The surface covered by the binder lay near the C-terminus of an OsmC family peroxiredoxin from Ignavibacteriales. It comprised the target's last β-strand, parts of the strands nearby and an adjoining helix.

Target sequence: MRNNVNTEAIYGFEKEIYNNLSVSEKEESISGSWNFDNEVGQFKAHVKSEFGNAIMLSDNKTSLGGNGVQPSPMQYILFGIASGFVGALVNKAALNNYHIQDIKVKAVASTNYDMFFSIEERNPVEKLTITANIYSDEDVHGLLKLKNDIMDCCPPLSLIKKDNIEVIINVRKSS

The starting design was a 74-residue minibinder that the model could not place on the target with confidence.

Starting sequence: SAAQLARVRSILEKLAAEGNEDAQKALAYLEENGWESAKIYVVVNDAGKQSIEVFDPEDLDNPLFVVAFSEDDN

Structure prediction before any mutation:
Amino acid sequence: MRNNVNTEAIYGFEKEIYNNLSVSEKEESISGSWNFDNEVGQFKAHVKSEFGNAIMLSDNKTSLGGNGVQPSPMQYILFGIASGFVGALVNKAALNNYHIQDIKVKAVASTNYDMFFSIEERNPVEKLTITANIYSDEDVHGLLKLKNDIMDCCPPLSLIKKDNIEVIINVRKSS
Amino acid sequence: SAAQLARVRSILEKLAAEGNEDAQKALAYLEENGWESAKIYVVVNDAGKQSIEVFDPEDLDNPLFVVAFSEDDN
């Protein structure tokens, strides 16, 4: 285990893929429903993981008639993108034997409601910015180069047009 | 490490002498309160920009000072 990553499991999966290329193919799904009886959380899903279950609830913002209590749909998208990016980064660092002391991330989407209200034709999400702060005493240039590997292979990031994504990585070395 | 703190001190002293206000404020704070009173990071981003960030150990989300520097300041 390095950086809370089971690297042996990753190497084992890689071997399985080289023996049978179809092993690399995975399906991800969720199922949910709208709560019509004024329940907290307008949208509800029971999400199964490999060894667990979670209840996920979502509200639209109050300005769009929601409760504003549970995370918005956009915040769940940002969670998936941020956790996917950081997970890929930490995995690649672990596979390259880089120790990371801490990592903090902020993901911001620039949104508007112009199309929703028929004000003008405009992309509802025009830019996404991910800022990752890596706390490490390891090789700074090696850590910074991991960004390039991740930009092309991270599935949540691949859903967003590259011209609309800005990724900023800072390496912070304690003095 | 003592070597890392000495490097940071040298950079801040050089920048302060050159009139960098952020370096002057950071150095004054560290001399007044003691260098051990803060958490100090040397930060490098993916565009190669460098800075010294000084934090209160009780608030690592909001730096007290951010001082940009270049390789020529080392």

Nothing was measured at the bench: all structures and effects on binding were computed. Each variant was made from the parent sequence, the best design up to that point, and compared with it.

## Variant 1: V42Y, D46N

Per the model, V42Y with D46N probably enhanced recognition of the target. The binder now had a defined position, with Tyr42 in its first strand pairing backbone to backbone with target Lys173. In the following loop, binder Asn46 lay against target Ile168 and Ile169, paired with the Ile169 backbone and hydrogen-bonded through its side chain to the backbone of Val167 and Ile169. Unlike aspartate, asparagine can donate hydrogen bonds, which plausibly suited an exposed strand edge. Both mutations were kept.

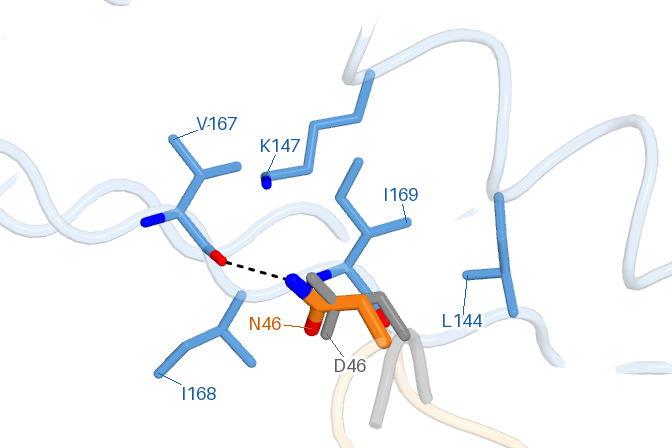
D46N beside target Val167, Ile168 and Ile169, with the old side chain gray, the new one orange and target residues blue. Each close-up shows one of several predicted models, with close polar atoms joined by dashes; only those that persist from model to model count as bonds in the text.

## Variant 2: V43A, E53D

When V43A and E53D were assessed, the binder was predicted to underperform the parent sequence. Binder Val43 had rested against target Asn170 and Arg172, while Glu53, in the binder's second strand, had formed a salt bridge with Arg172. With both side chains shortened, no reliable placement emerged, so contacts could not explain the decline. Neither mutation was retained here.

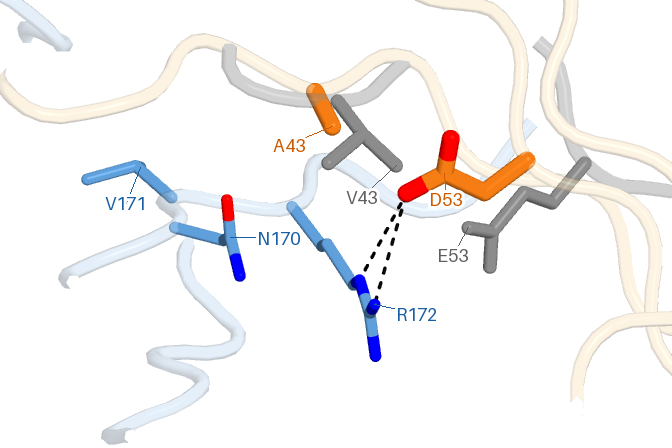
V43A and E53D near target Asn170, Val171 and Arg172.

## Variant 3: Y41F, E53D, F55H

With Y41F, E53D and F55H, affinity for the target was predicted to increase. Binder Phe41 touched target Tyr135, Arg172 and Ser174 as tyrosine had, suggesting that the hydroxyl was dispensable. Asp53 preserved the salt bridge to Arg172. Binder Phe55 had made no consistent contact, whereas His55, whose ring can accept a hydrogen bond, formed one with Arg172. That bond may have helped, although it was not tested alone. All three mutations entered the parent sequence.

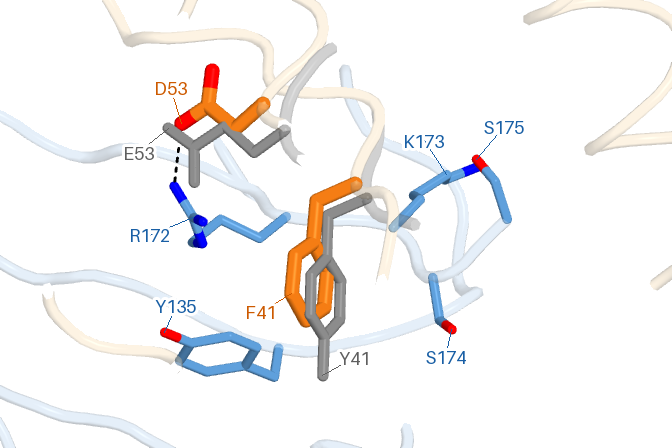
Y41F and E53D with target Tyr135, Arg172 and Ser174.

## Variant 4: K39R, V44F

Versus the parent sequence, the K39R/V44F variant was predicted to be the stronger binder. Binder Arg39 kept lysine's hydrogen bond to target Ser174 and also leaned on Tyr135. Binder Val44 had touched Val140 in the target helix, whereas the larger Phe44 reached Leu144, a suitably hydrophobic partner, and kept the backbone pairing with Val171.

The binder also moved. Its Gln4, Leu5 and Ile40 left target Ser175, its Ser1 met Asp137 and Ser175, and its Arg7 formed a salt bridge with Asp139. Both mutations were carried forward.

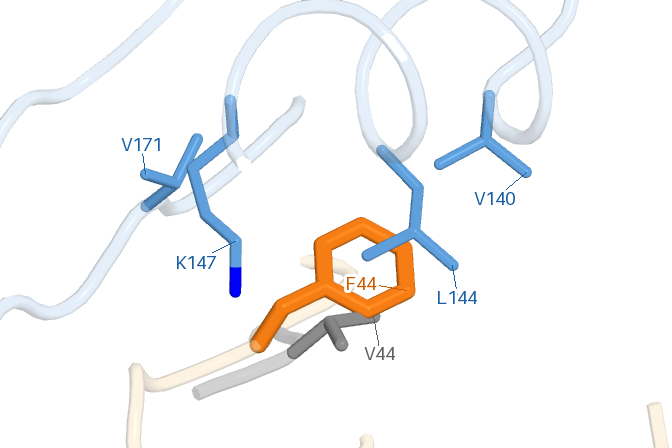
V44F among target Val140, Leu144, Lys147 and Val171, with the old binder overlaid on the new pose.

## Variant 5: Q4D, R7L

Per the model, Q4D with R7L probably impaired recognition severely. Both sat in the binder's first helix. Gln4 had lain against target Lys173, and Asp4 formed a salt bridge with it while touching Ser175. Leu7 gave up the bridge to Asp139 and only grazed Val140 and His141. Binder Ser1 lost its contacts, and Arg39 left target Tyr135. A new charge pair was thus no guarantee of improvement, and the variant was dropped.

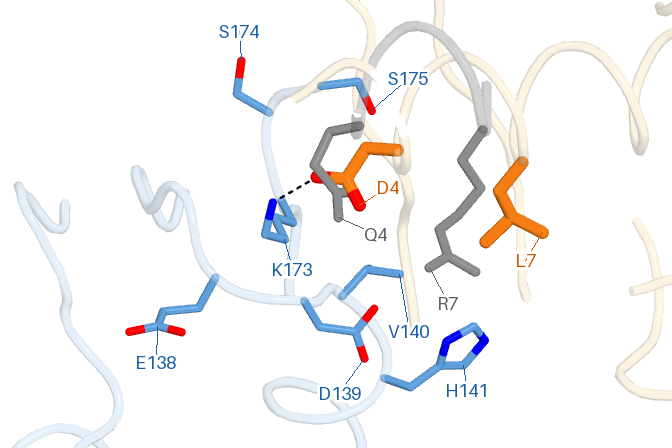
Q4D and R7L near target Asp139, Val140, His141 and Lys173.

## Variant 6: Q4D, N20D

On assessment of Q4D and N20D, the modelled binder underperformed the parent sequence. Binder Asp4 touched target Ser175 instead of Lys173, and the binder shifted, losing its Ser1 and Arg7 contacts. Loop position 20 made no lasting target contact with either residue. This cast suspicion on Q4D, though an indirect effect of N20D remained possible. Neither was kept.

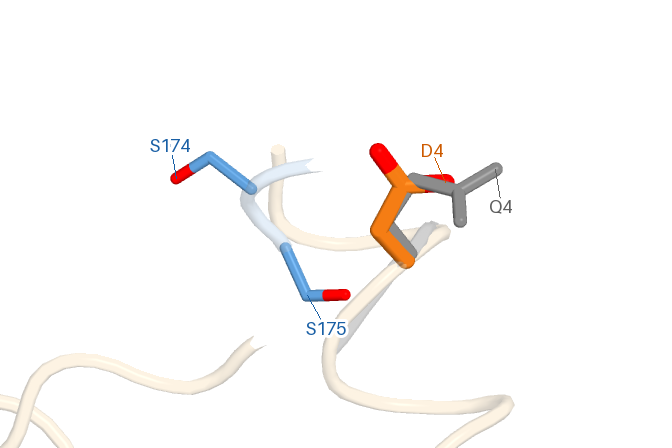
Q4D beside target Ser174 and Ser175, with the old binder superimposed on the new pose.

## Variant 7: Q4W, N45L

In the presence of Q4W and N45L, affinity was expected to decrease. Binder Trp4 lay against target Ser174 and Ser175 rather than Lys173, while Leu45 touched Asn170 as asparagine had. The binder repositioned, losing its Ser1 and Arg7 contacts but gaining others, including a hydrogen bond from its Asn46 to target Lys147. These mixed changes gave no clear cause, and the parent sequence stayed.

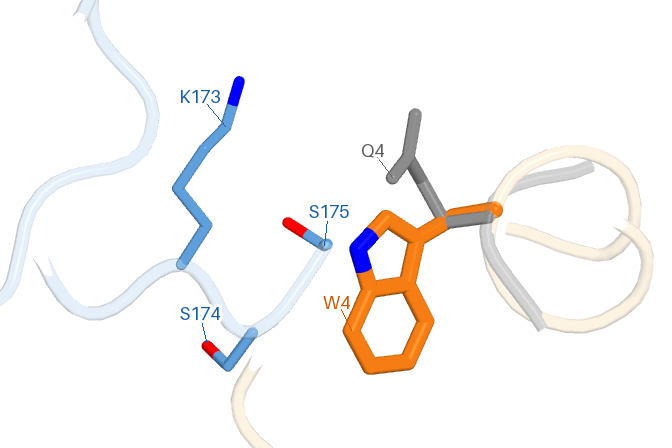
Q4W near target Lys173, Ser174 and Ser175, with the old binder overlaid on the new pose.

## Variant 8: F44L, H55Y

Relative to the parent sequence, the F44L/H55Y variant was predicted to be a much weaker binder. Binder Leu44 kept target Leu144 and the Val171 pairing, adding Val140 and His141. Tyr55 hydrogen-bonded to target Arg172, which His55 only brushed in the parent. These local gains did not explain the result, although the binder's Ser1 and Arg7 contacts disappeared again. Both mutations were discarded.

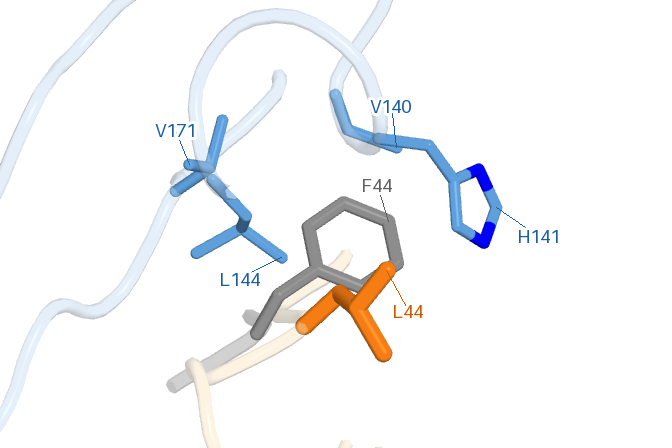
F44L with target Val140, His141, Leu144 and Val171, the old binder superimposed on the new pose.

## Variant 9: S1H, N46E

According to the model, S1H with N46E probably weakened recognition greatly. Binder Ser1 had contacted target Asp137 and Ser175, but His1 merely skimmed Ser174. Asn46 had nestled against target Met151, Ile168 and Ile169 while hydrogen-bonding to the strand edge. Glu46 instead formed a salt bridge with Lys147, and the binder shifted. Its carboxylate could not donate hydrogen bonds to backbone carbonyls, a likely contributor to the loss. The variant was set aside.

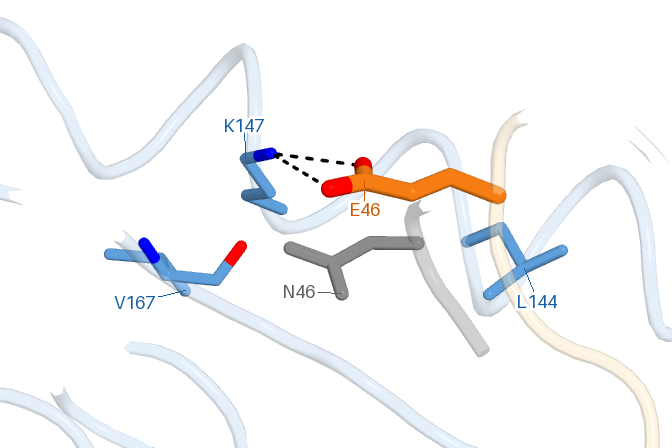
N46E near target Leu144, Lys147 and Val167, with the old binder overlaid on the new pose.

## Variant 10: F41A, N46D

Assessed with F41A and N46D, the binder was predicted to fall far short of the parent sequence. The model could no longer dock it convincingly. Alanine removed the ring that had covered target Asn133, Tyr135, Arg172 and Ser174, and aspartate removed the donor amide facing Val167 and Ile169. Either loss could have been responsible, and neither mutation was kept.

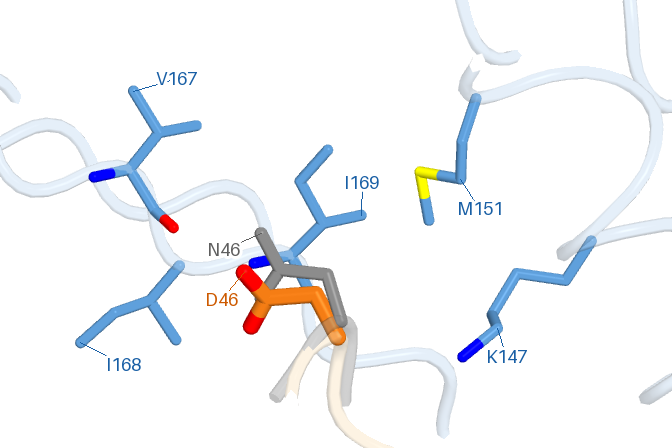
N46D near target Met151, Val167 and Ile169, with the variant laid over the earlier design's pose.

## Variant 11: N45F, N46A

Given N45F and N46A, predicted affinity decreased sharply. No trustworthy complex emerged. Phenylalanine put a bulky ring where binder Asn45 had touched target Asn170, and alanine could not reproduce the side-chain hydrogen bonds of Asn46. The result fitted a need for that amide without isolating it, and the parent sequence was unchanged.

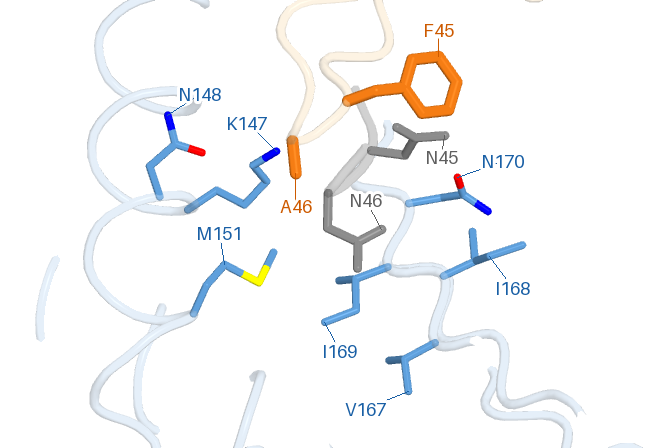
N46A and N45F along target Val167 to Asn170, with the variant superimposed on the earlier design's pose.

## Variant 12: Q4D, F44M

Against the parent sequence, the Q4D/F44M variant was computed to be by far the weaker binder. Its position on the target was uncertain. Flexible methionine may have been a poor substitute for the binder's Phe44 ring against target Leu144, but Q4D had already appeared in other unfavorable variants, so the blame could not be divided. Both were dropped.

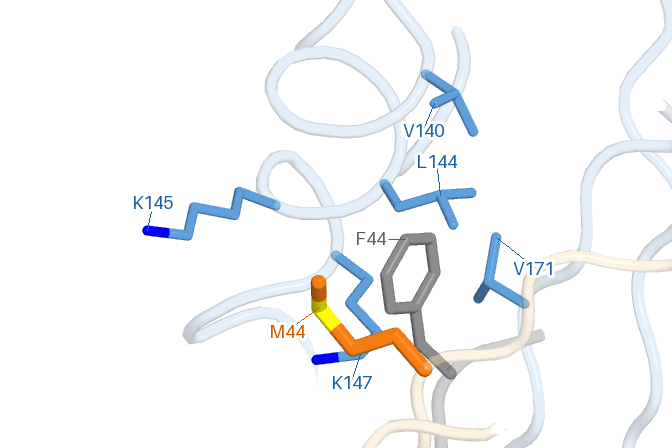
F44M near target Val140, Leu144, Lys147 and Val171.

## Variant 13: Q4H, N45F

Per the model, Q4H with N45F probably damaged recognition badly. Rings replaced the binder amides that had touched target Lys173 and Asn170, and no dependable pose remained. This repeated the outcome of the earlier N45F variant with Asn46 now intact, hinting that phenylalanine fitted poorly at position 45, though Q4H may have contributed. Neither was adopted.

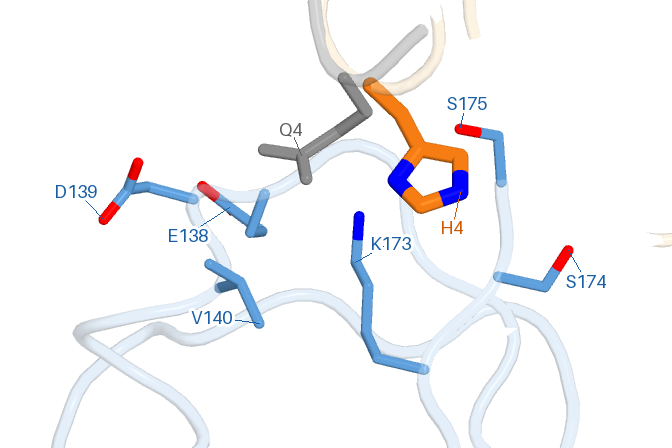
Q4H near target Lys173, Ser174 and Ser175, with the variant laid over the earlier design's pose.

## Variant 14: Q4V, Y42I

When Q4V and Y42I were assessed, the binder was predicted to perform about like the parent sequence. Binder Val4 touched target Ser174 and Ser175 instead of Lys173. Ile42 lost tyrosine's contact with Val140 but kept the backbone pairing with Lys173. The binder shifted, giving up its contact with target Asp137 and its salt bridge with Asp139 while gaining contacts at Ser175. Those peripheral interactions therefore seemed replaceable. With no clear gain, the parent sequence stayed.

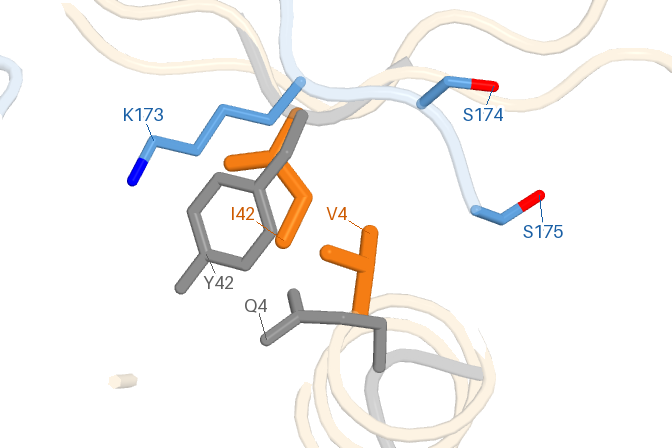
Q4V and Y42I beside target Lys173, Ser174 and Ser175, with the old binder overlaid on the new pose.

## Variant 15: N45L, N46F

With N45L and N46F, affinity was expected to fall steeply. The model found no credible placement. N45L had appeared earlier in a variant that still docked, so the likelier cause was binder Phe46, which offered bulk but no side-chain hydrogen bonds to target Val167 and Ile169. The variant was discarded.

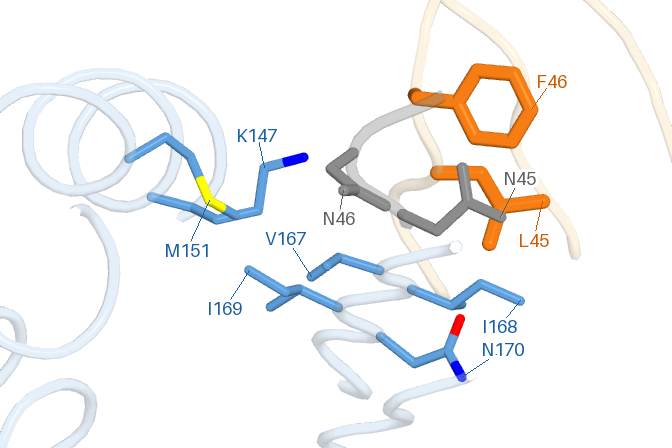
N46F and N45L along target Val167 to Asn170, with the variant superimposed on the earlier design's pose.

## Variant 16: R7L, V43A

Compared with the parent sequence, the R7L/V43A variant was predicted to be the stronger binder. Binder Leu7 surrendered the salt bridge to target Asp139 and only brushed Val140 and His141. Ala43 still touched target Arg172, which regained the salt bridge with binder Asp53 and the hydrogen bond with His55 that had lapsed in the parent.

The smaller alanine may have let Arg172 settle against these partners, but only in this background, since V43A had earlier been part of a setback. So had R7L, a reminder that a mutation's effect can depend on its company. Both were carried forward.

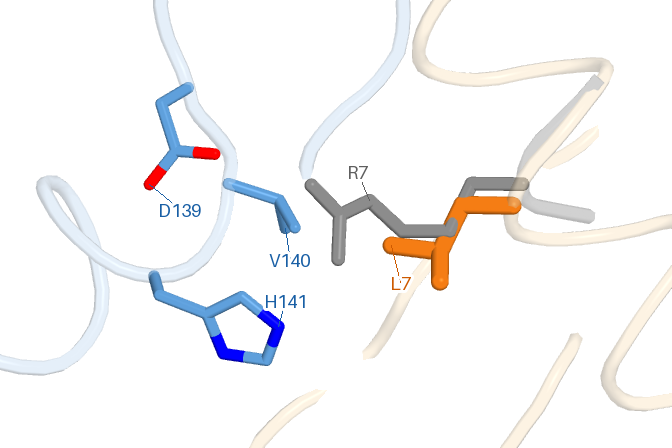
R7L beside target Asp139, Val140 and His141.

## Variant 17: F41Q, A43Q, N46Q

In the model, F41Q, A43Q and N46Q together probably impaired recognition profoundly. The binder could not be located reliably. Glutamine removed the aromatic face at position 41, added bulk at position 43 beside target Arg172, and lengthened the side chain at position 46. An amide alone may not have sufficed there if its reach was wrong, but the three effects could not be separated. None was kept.

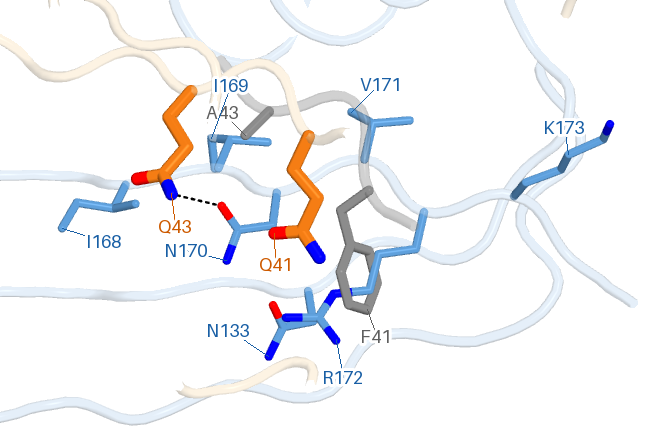
F41Q and A43Q near target Asn133, Asn170 and Arg172.

## Variant 18: A43I, F44Q

Assessed with A43I and F44Q, the modelled binder greatly underperformed the parent sequence. Binder Ile43 added target Asn170 to the Arg172 contact. Phe44 had by now spanned target Val140, Leu144 and Lys147, but Gln44 retained only Val140 and the Val171 backbone pairing. The binder moved, and its Arg39 left target Tyr135. A polar side chain plausibly suited the hydrophobic helix face poorly, though A43I may have shared the blame. Both were rejected.

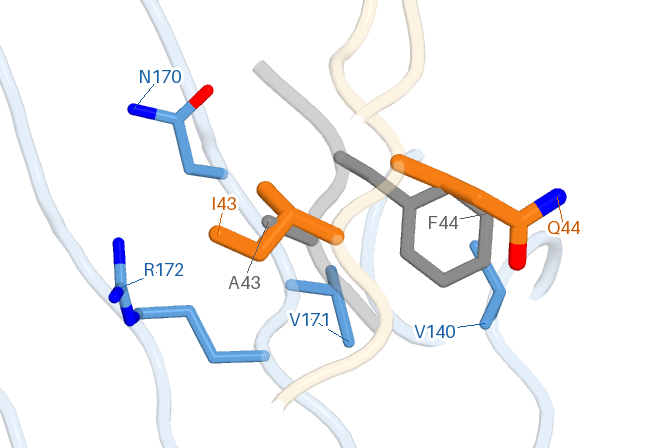
F44Q and A43I with target Val140, Asn170, Val171 and Arg172, the old binder overlaid on the new pose.

## What the predictions favored

Variant 16 was the best design overall, with a confidently modelled interface and far better predicted binding than the start. It carried R7L, K39R, Y41F, Y42 from V42Y, V43A, V44F, D46N, E53D and F55H.

Final sequence: SAAQLALVRSILEKLAAEGNEDAQKALAYLEENGWESARIFYAFNNAGKQSIDVHDPEDLDNPLFVVAFSEDDN

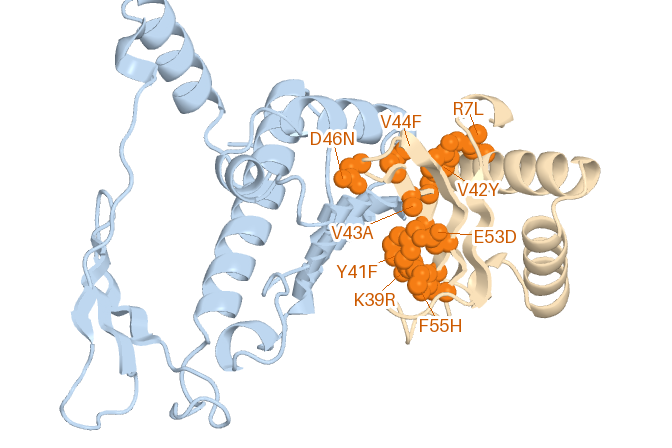
The final complex, with the target pale blue, the binder pale orange and side chains that differ from the start as orange spheres.

The predictions favored a binder that extended the target's β-sheet, with binder positions 42, 44 and 46 pairing with the backbone of target Lys173, Val171 and Ile169. Asparagine at 46 offered a short hydrogen-bond donor to Val167 and Ile169. Phenylalanine at 44 covered the helix around Leu144, and phenylalanine at 41 lay across Tyr135 and Arg172, with Arg39 alongside. Target Arg172 was best served by a small residue at binder position 43, a carboxylate at 53 and histidine at 55. The side chains at 7 and 42 appeared more tolerant, and no variant that replaced Gln4 improved on its parent.

Because mutations always came in groups, the cautions remained inferences. The predictions argued against replacing Asn46, giving up the rings at 41 or 44, placing phenylalanine at 45 or aspartate at 4, and trading the hydrogen bonds along the strand edge for a salt bridge.